Changing an antibody Fv against a LysR family regulator

The starting design is an antibody Fv, with a heavy chain (HC) and a light chain (LC), set against a LysR family transcriptional regulator from Arcobacteraceae, possibly just one domain of it. All structures and binding outcomes here are computed predictions, not measurements.

Target: MDSNLLKVFVEVANEKSISKGALNLGFAQSNVTSRIQQLEKSLGVSLFHRVPKGVILTTEGEKLYSYAVKIVKKLNLQIMKCKI

Starting design: VH: DVQLQESGPSLVKPSQTLSLTCSVTGDYIFLRAWSWIRKFPGNRLEYMGFVDLIGDTYYNPSLKSRISITRDTSKNQYYLDLNSVTTEDTATYYCANGASRYWGQGTLVTVSA VL: DIVLTQSPATLSVTPGNSVSLSCRASQSVSDLLHWYQQKSHESPRLLIKYADELMSGIPSRFSGSGSGTDFTLSINSVETEDFGMYFCQQLGDEPHTFGGGTKLEIK

Folding the sequences together gives this model.
Amino acid sequence: MDSNLLKVFVEVANEKSISKGALNLGFAQSNVTSRIQQLEKSLGVSLFHRVPKGVILTTEGEKLYSYAVKIVKKLNLQIMKCKI
Amino acid sequence: DVQLQESGPSLVKPSQTLSLTCSVTGDYIFLRAWSWIRKFPGNRLEYMGFVDLIGDTYYNPSLKSRISITRDTSKNQYYLDLNSVTTEDTATYYCANGASRYWGQGTLVTVSA
Amino acid sequence: DIVLTQSPATLSVTPGNSVSLSCRASQSVSDLLHWYQQKSHESPRLLIKYADELMSGIPSRFSGSGSGTDFTLSINSVETEDFGMYFCQQLGDEPHTFGGGTKLEIK
Repeated sequence: MDSNLLKVFVEVANEKSISKGALNLGFAQSNVTSRIQQLEKSLGVSLFHRVPKGVILTTEGEKLYSYAVKIVKKLNLQIMKCKI
Repeated sequence: DVQLQESGPSLVKPSQTLSLTCSVTGDYIFLRAWSWIRKFPGNRLEYMGFVDLIGDTYYNPSLKSRISITRDTSKNQYYLDLNSVTTEDTATYYCANGASRYWGQGTLVTVSA
Repeated sequence: DIVLTQSPATLSVTPGNSVSLSCRASQSVSDLLHWYQQKSHESPRLLIKYADELMSGIPSRFSGSGSGTDFTLSINSVETEDFGMYFCQQLGDEPHTFGGGTKLEIK
């Protein structure tokens, strides 16, 4: 599981929008879409429902989100401490 | 709360490199994109470029061969280098997050002999 | 580059009156447009994100509308603290260009 896939997932979930999440990350929208699709394929579940104004989390997406926020925060803090 | 603060020289001579630092608190620079923007005398704003989540860069074509944006994730800082400056590069320089929600306070850089 | 045209360049208003500021894009930017206020010697302050989303802490007399190419910032009952420069910025295509600004001044 690439930690950047989880960062992308969290940012899209927070913005409820692939395009606005992409702006925060500095990625093209197509890059973000591909990363979300890669994550969904590796987990065997859909993480988002499409809605008229963007996306919302599925039940599986909500479960992942609660873990992903914690994982991303912990991993990035450990990486930051190790870069002395 | 996210805070950004520019630092660097206020006076640079023509033909030299303008180098600025943006220090970020309240967020981690490895989580999102970070940008530089400048405001010329006369209230014209120019978007200069950004560094993305993975450290790759985008530069405004108007600056392409003169600009470099880098970052140091261990210091939670990112940097602007603008080469071969002229008096037309005199401006207030701002750092901002990638979606331009949070801005630094700005630093005036004057380019003169 | 996407060109943003703000009009009018200067808007003189008596406090208490309402105004509308225009920003027009040279091509569609969807809803990816921000509005900023900048007073003398201050950094830009984000008022409205993504065309119509009022930022926390911004008075409700400010509102934004529009999509595609035509955008409006409205100020209902202008107060003396509202005078200054107003800029739009598009985030639909790189570079994320700014409009030339509208100066709001006391009549």

Numbering runs sequentially along each chain, not by an antibody scheme. Binder residues carry HC or LC, and unprefixed residues belong to the target.

The Fv sits over the end of a target helix and the loop that follows, from L23 to F27. HC A33 and HC L53 form backbone-to-backbone hydrogen bonds with N24 and L25. On one side, CDR-H1 reaches K7, E11 and the helix bearing N76 and M80. On the other, the light chain meets K20 and L23. Each step alters the best design so far, called the reference.

1. HC F30T and HC R32Y both fall in CDR-H1. The phenylalanine rests on N76 and M80 and bonds to K7 through its backbone, while the arginine forms a salt bridge with E11. Does the binder attach better in the prediction after these changes? No, it attaches less well. The threonine finds no lasting contact, the tyrosine only grazes K7 and L25, and HC L53 loses its backbone bond to L25. A new salt bridge from LC K49 to E15 apparently cannot make up for this. Either change could be responsible.

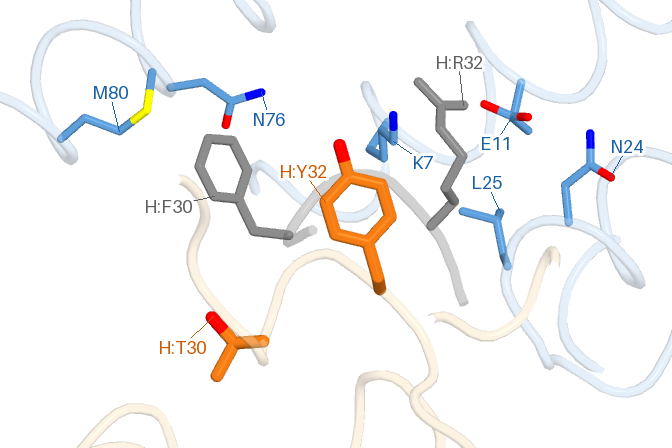
HC F30T and HC R32Y near K7, E11, N76 and M80, with old side chains in gray, new ones in orange and target residues in blue. Only one of the repeated predictions is pictured each time, with dashes for its possible hydrogen bonds; the text goes by what most predictions agree on, which may be fewer bonds.

2. HC I54D replaces a CDR-H2 isoleucine that lies against F27. Is it likely to make the binder stickier? Yes, the prediction is for a stickier binder. The aspartate keeps the F27 contact and adds a salt bridge to R35. A polar side chain probably suits this spot beside a charged residue better than a purely hydrophobic one. This variant becomes the reference.

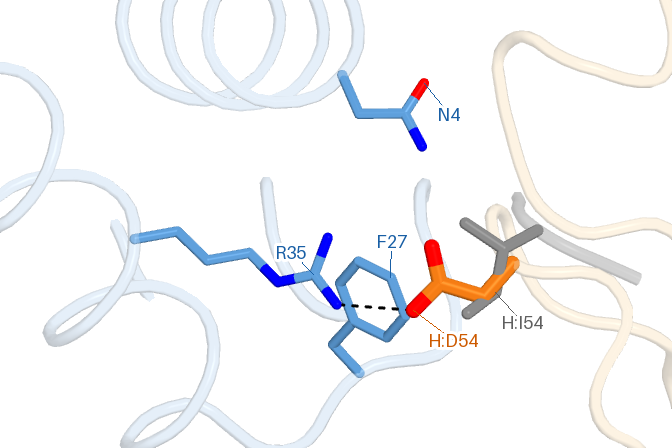
HC I54D with N4, F27 and R35.

3. HC D52N alters a CDR-H2 residue lying on G26 and F27, and LC K49Y alters a framework residue with no stable target contact. Relative to the reference, is this a tighter or a looser binder? Tighter, as modelled. The asparagine keeps its packing and adds a hydrogen bond to the G26 backbone, plausibly because an amide can donate a hydrogen where a carboxylate cannot. The tyrosine makes no firm contact, and the bonds from HC F30 to K7 and LC E53 to K20 disappear. The contacts point toward the asparagine, but the changes are not tested apart. Both are carried forward.

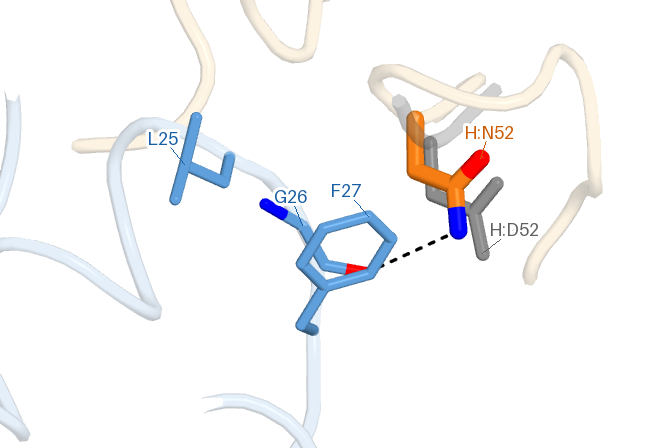
HC D52N with L25, G26 and F27.

4. HC L53M changes a CDR-H2 leucine that touches K7 and F27 and bonds to the L25 backbone. With it, LC D31S replaces a CDR-L1 aspartate paired with K20. Do they improve recognition of the target? No, predicted recognition is about the same. Methionine preserves the leucine's contacts and also reaches N4, though HC D54 loses a hydrogen bond it has there in the reference. The serine lets go of K20. That salt bridge may be dispensable, or the effects may cancel. The reference stays.

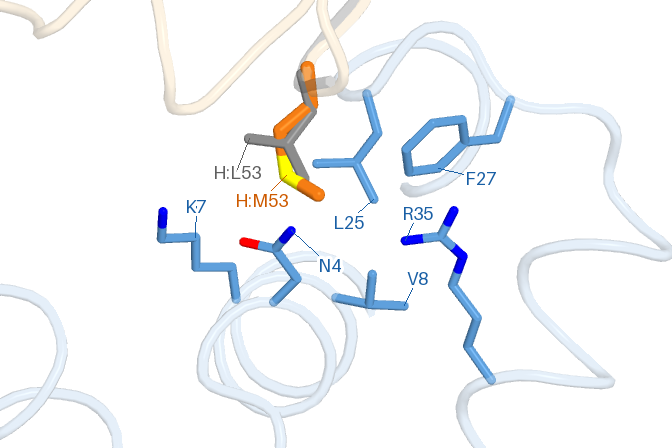
HC L53M with N4, K7, L25 and F27.

5. HC A33N enlarges the CDR-H1 alanine that sits against L25 and bonds to the N24 backbone. Would it leave the binder binding any differently? Yes, it is predicted to bind more weakly. The asparagine keeps those contacts, touches G26 and bonds to the L23 backbone, while HC L53 slips off K7. Extra contacts need not mean a better fit: where backbones come this close, a larger side chain probably crowds the interface.

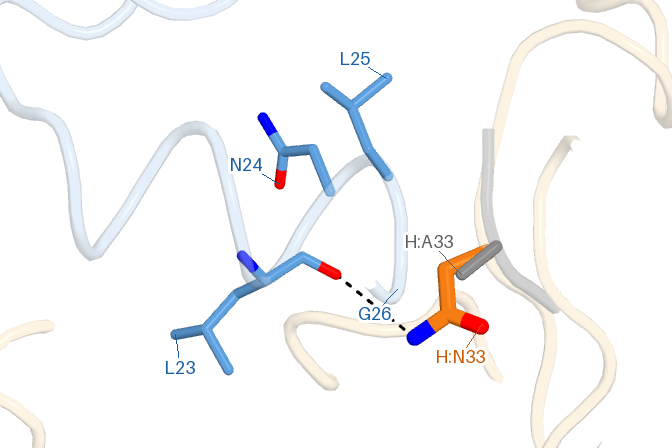
HC A33N with L23, N24, L25 and G26.

6. HC A33T puts a branched side chain at the same site by N24 and L25. HC D54F accompanies it, replacing the aspartate that touches F27 and bonds to N4 and R35. Is predicted binding better, or not? Not: it is far worse. The variant settles into no reliable pose, so its contacts cannot be read. Crowding at HC 33 and a large hydrophobic ring beside R35 are both plausible causes.

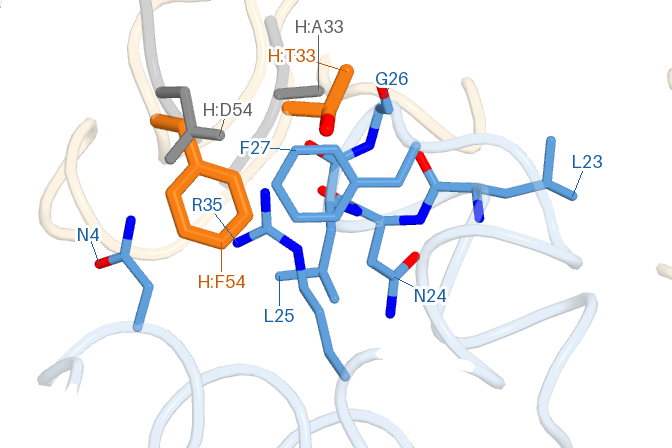
HC A33T and HC D54F laid onto the reference's pose, near N24, L25, F27 and R35.

7. HC L31F enlarges a CDR-H1 leucine touching K7, while LC Y50A trims a CDR-L2 tyrosine resting on K20 and L23. Is the binder expected to attach better afterward? No, less well. The phenylalanine extends to V72 and N76, but HC F30 leaves N76. The alanine scarcely reaches K20, and LC D31 and LC L32 lose that lysine too. A loosened light-chain grip is a reasonable explanation, though the phenylalanine may contribute.

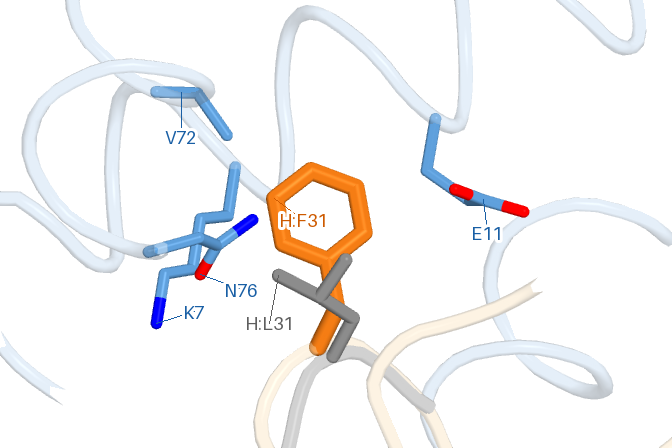
HC L31F with K7, V72 and N76.

8. HC A33M gives the alanine beside N24 and L25 a long, flexible, nonpolar side chain. Is this likely to make the binder stickier? No, it is predicted to be much less sticky. The methionine keeps the backbone bond and spreads over L23, L25 and G26, while LC L32 loses L23. Since polar and nonpolar replacements both fare badly, size looks like the problem.

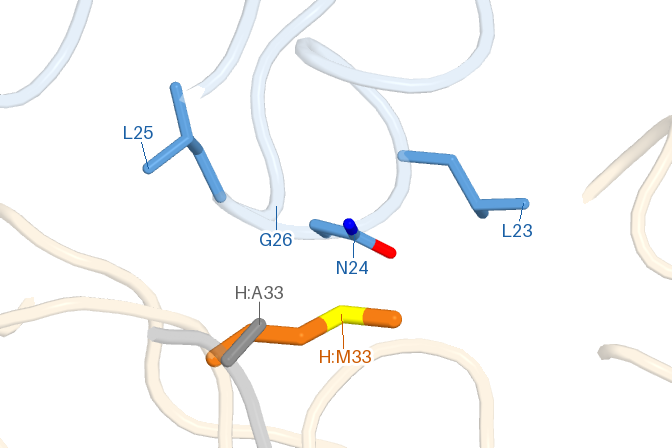
HC A33M with L23, N24, L25 and G26.

9. HC A99H replaces a CDR-H3 alanine that just brushes L23 and N24, and LC D31S again replaces the partner of K20. Is this variant tighter or looser than the reference? Much looser, by prediction. The histidine packs and hydrogen-bonds with N24, but LC Y50 comes off L23. The serine makes no stable contact, and LC E53 pairs with K20 instead. Because LC D31S is tolerated in step 4, suspicion falls on the bulk of the histidine, although it is not tested alone.

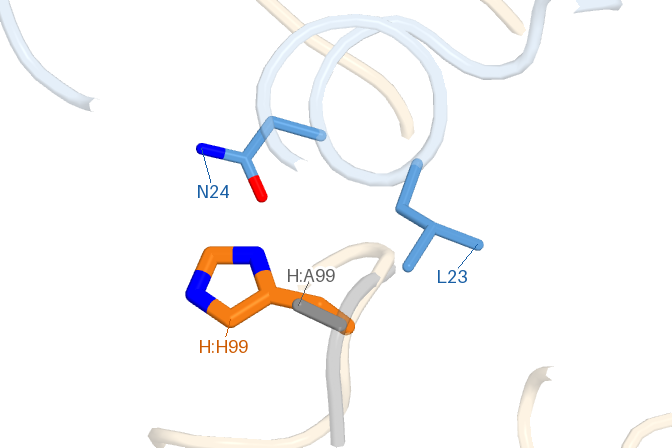
HC A99H with L23 and N24.

10. HC N52T replaces the asparagine that bonds to G26 and touches F27, and LC Y50S replaces the tyrosine on K20 and L23. Does the pair improve recognition? No, computed recognition worsens sharply. The threonine merely touches G26, and the serine hardly meets K20. LC D31 and LC L32 again release that lysine, although LC Y49 and LC E53 pick it up. Both sites lose contacts, so both may share in the decline.

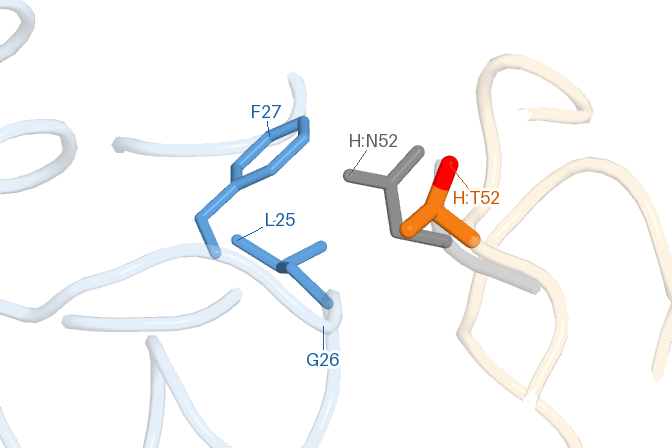
HC N52T with L25, G26 and F27.

11. HC D54S shortens and neutralizes the aspartate that engages N4, F27 and R35. Would the binder bind any differently? No, essentially no differently in the prediction. The serine keeps the hydrogen bond to N4 but gives up F27 and the R35 salt bridge. This suggests that the gain in step 2 owes more to having a small polar residue here than to the charge itself. The reference keeps its aspartate.

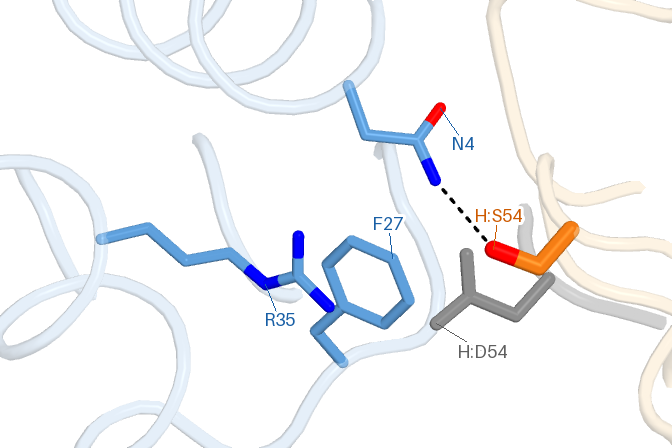
HC D54S with N4, F27 and R35.

12. HC L31S replaces the leucine on K7, and HC F50P replaces a CDR-H2 phenylalanine that touches G26. Is predicted binding better, or not? Not better, but roughly unchanged. The serine hydrogen-bonds to N76, the proline stays clear of the target, and HC L53 loses K7. Neither original side chain seems essential, unless the new bond hides a loss. Neither change is kept.

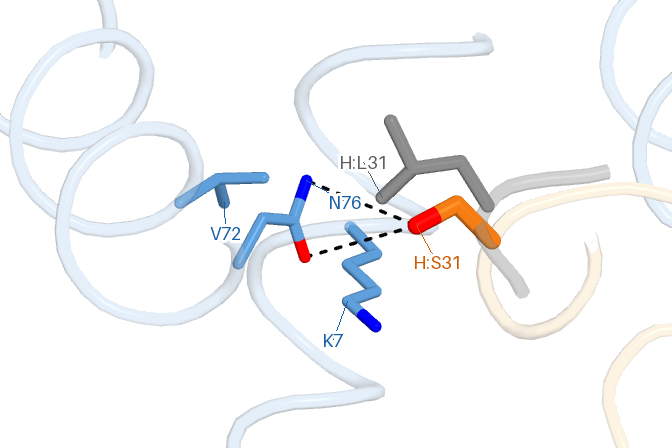
HC L31S with K7, V72 and N76.

13. HC A33L puts a branched hydrophobic side chain in place of the alanine against N24 and L25. Does the modelled binder attach better than before? No, far less well. No dependable pose emerges. Together with asparagine and methionine, leucine supports the inference that there is little room here beyond a methyl group.

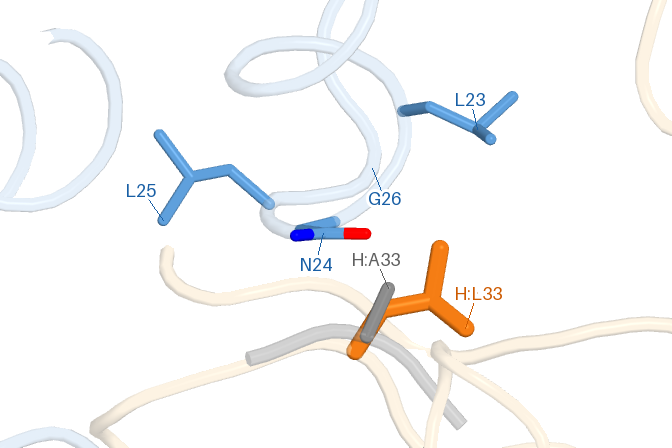
HC A33L with L23, N24, L25 and G26.

14. HC N52Y puts an aromatic ring where the asparagine meets G26 and F27. Is it likely to make the binder stickier? No, far less sticky is the prediction, and the binder's placement becomes uncertain. Tyrosine is probably too large to lie against this loop, and its hydroxyl is too far out to replace the amide's bond to G26.

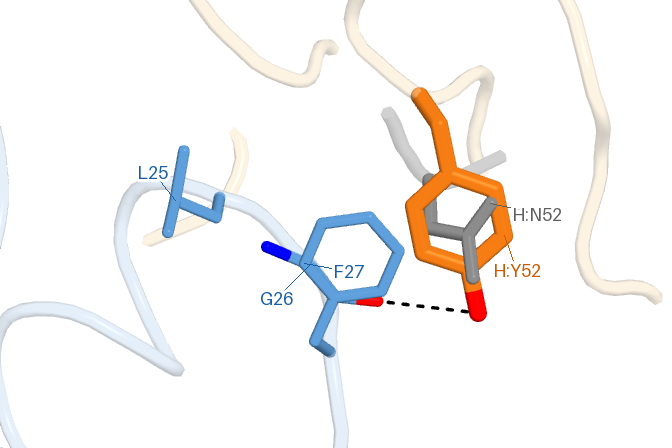
HC N52Y with L25, G26 and F27.

15. HC F30R replaces a phenylalanine now resting on N76, and HC L53T replaces the leucine that touches K7 and F27 and bonds to the L25 backbone. Is the variant tighter or looser? It is predicted to be tighter. The threonine keeps those contacts, packs on L25 and hydrogen-bonds to K7. HC D54 also gains a salt bridge to K7 while releasing N4, and HC L31 leaves K7. The arginine lies along N76 and I79, despite bringing its positive charge near the lysine. Better polar partners for K7 may explain the gain, but neither change can claim it alone. Both enter the reference.

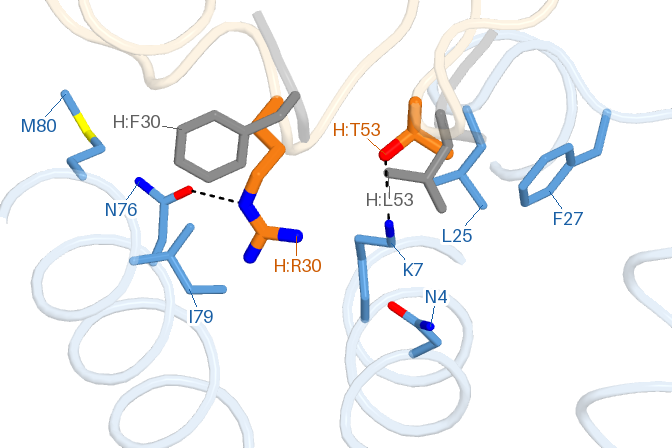
HC F30R and HC L53T with K7, L25, F27, N76 and I79.

16. HC N52L makes the asparagine at G26 and F27 nonpolar, and HC G98D adds a charged side chain to a CDR-H3 glycine that skims L23. Do they improve recognition? No, predicted recognition is much worse, with no trustworthy pose. Leucine cannot supply the side-chain bond to G26, and aspartate may fit poorly beside hydrophobic L23. Either could be the cause.

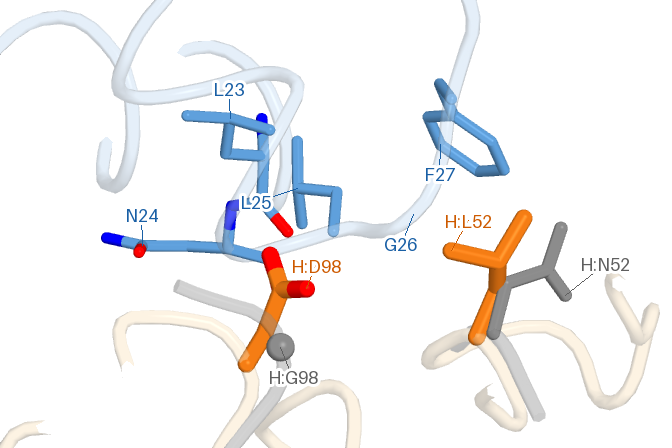
HC N52L and HC G98D laid onto the reference's pose, near L23, G26 and F27.

The best design overall comes from step 15 and carries HC F30R, HC D52N, HC L53T, HC I54D and LC K49Y. Its interface is modelled with confidence, and its predicted binding is far better than that of the starting design.

Final design: VH: DVQLQESGPSLVKPSQTLSLTCSVTGDYIRLRAWSWIRKFPGNRLEYMGFVNTDGDTYYNPSLKSRISITRDTSKNQYYLDLNSVTTEDTATYYCANGASRYWGQGTLVTVSA VL: DIVLTQSPATLSVTPGNSVSLSCRASQSVSDLLHWYQQKSHESPRLLIYYADELMSGIPSRFSGSGSGTDFTLSINSVETEDFGMYFCQQLGDEPHTFGGGTKLEIK

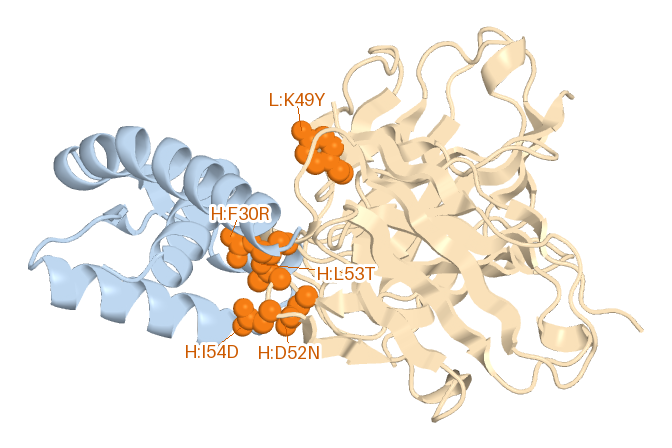
The whole final complex, with the target in pale blue, the binder in pale orange and side chains that differ from the start as orange spheres.

The predictions favor a binder that fits closely along L23 to F27, with backbone bonds from HC 33 to N24 and from HC 53 to L25. Among the residues tried, the preferred ones are alanine at HC 33, asparagine at HC 52 to bond with G26, and a small polar residue at HC 54, either aspartate or serine. Threonine at HC 53, beside K7, is favored in combination with arginine at HC 30.

Around that center, the best design pairs HC R32 with E11, HC R101 with E15 and LC D31 with K20. HC Y28 covers L77 and M80, while LC L32 and LC Y50 cover K20 and L23. HC 31 and HC 50 appear more forgiving.

The clearest thing to avoid is added bulk at HC 33 or HC 52. On weaker evidence from paired changes, the predictions also disfavor enlarging HC G98 or HC A99, placing an aromatic ring at HC 54, shrinking LC Y50 and giving up the salt bridge to E11.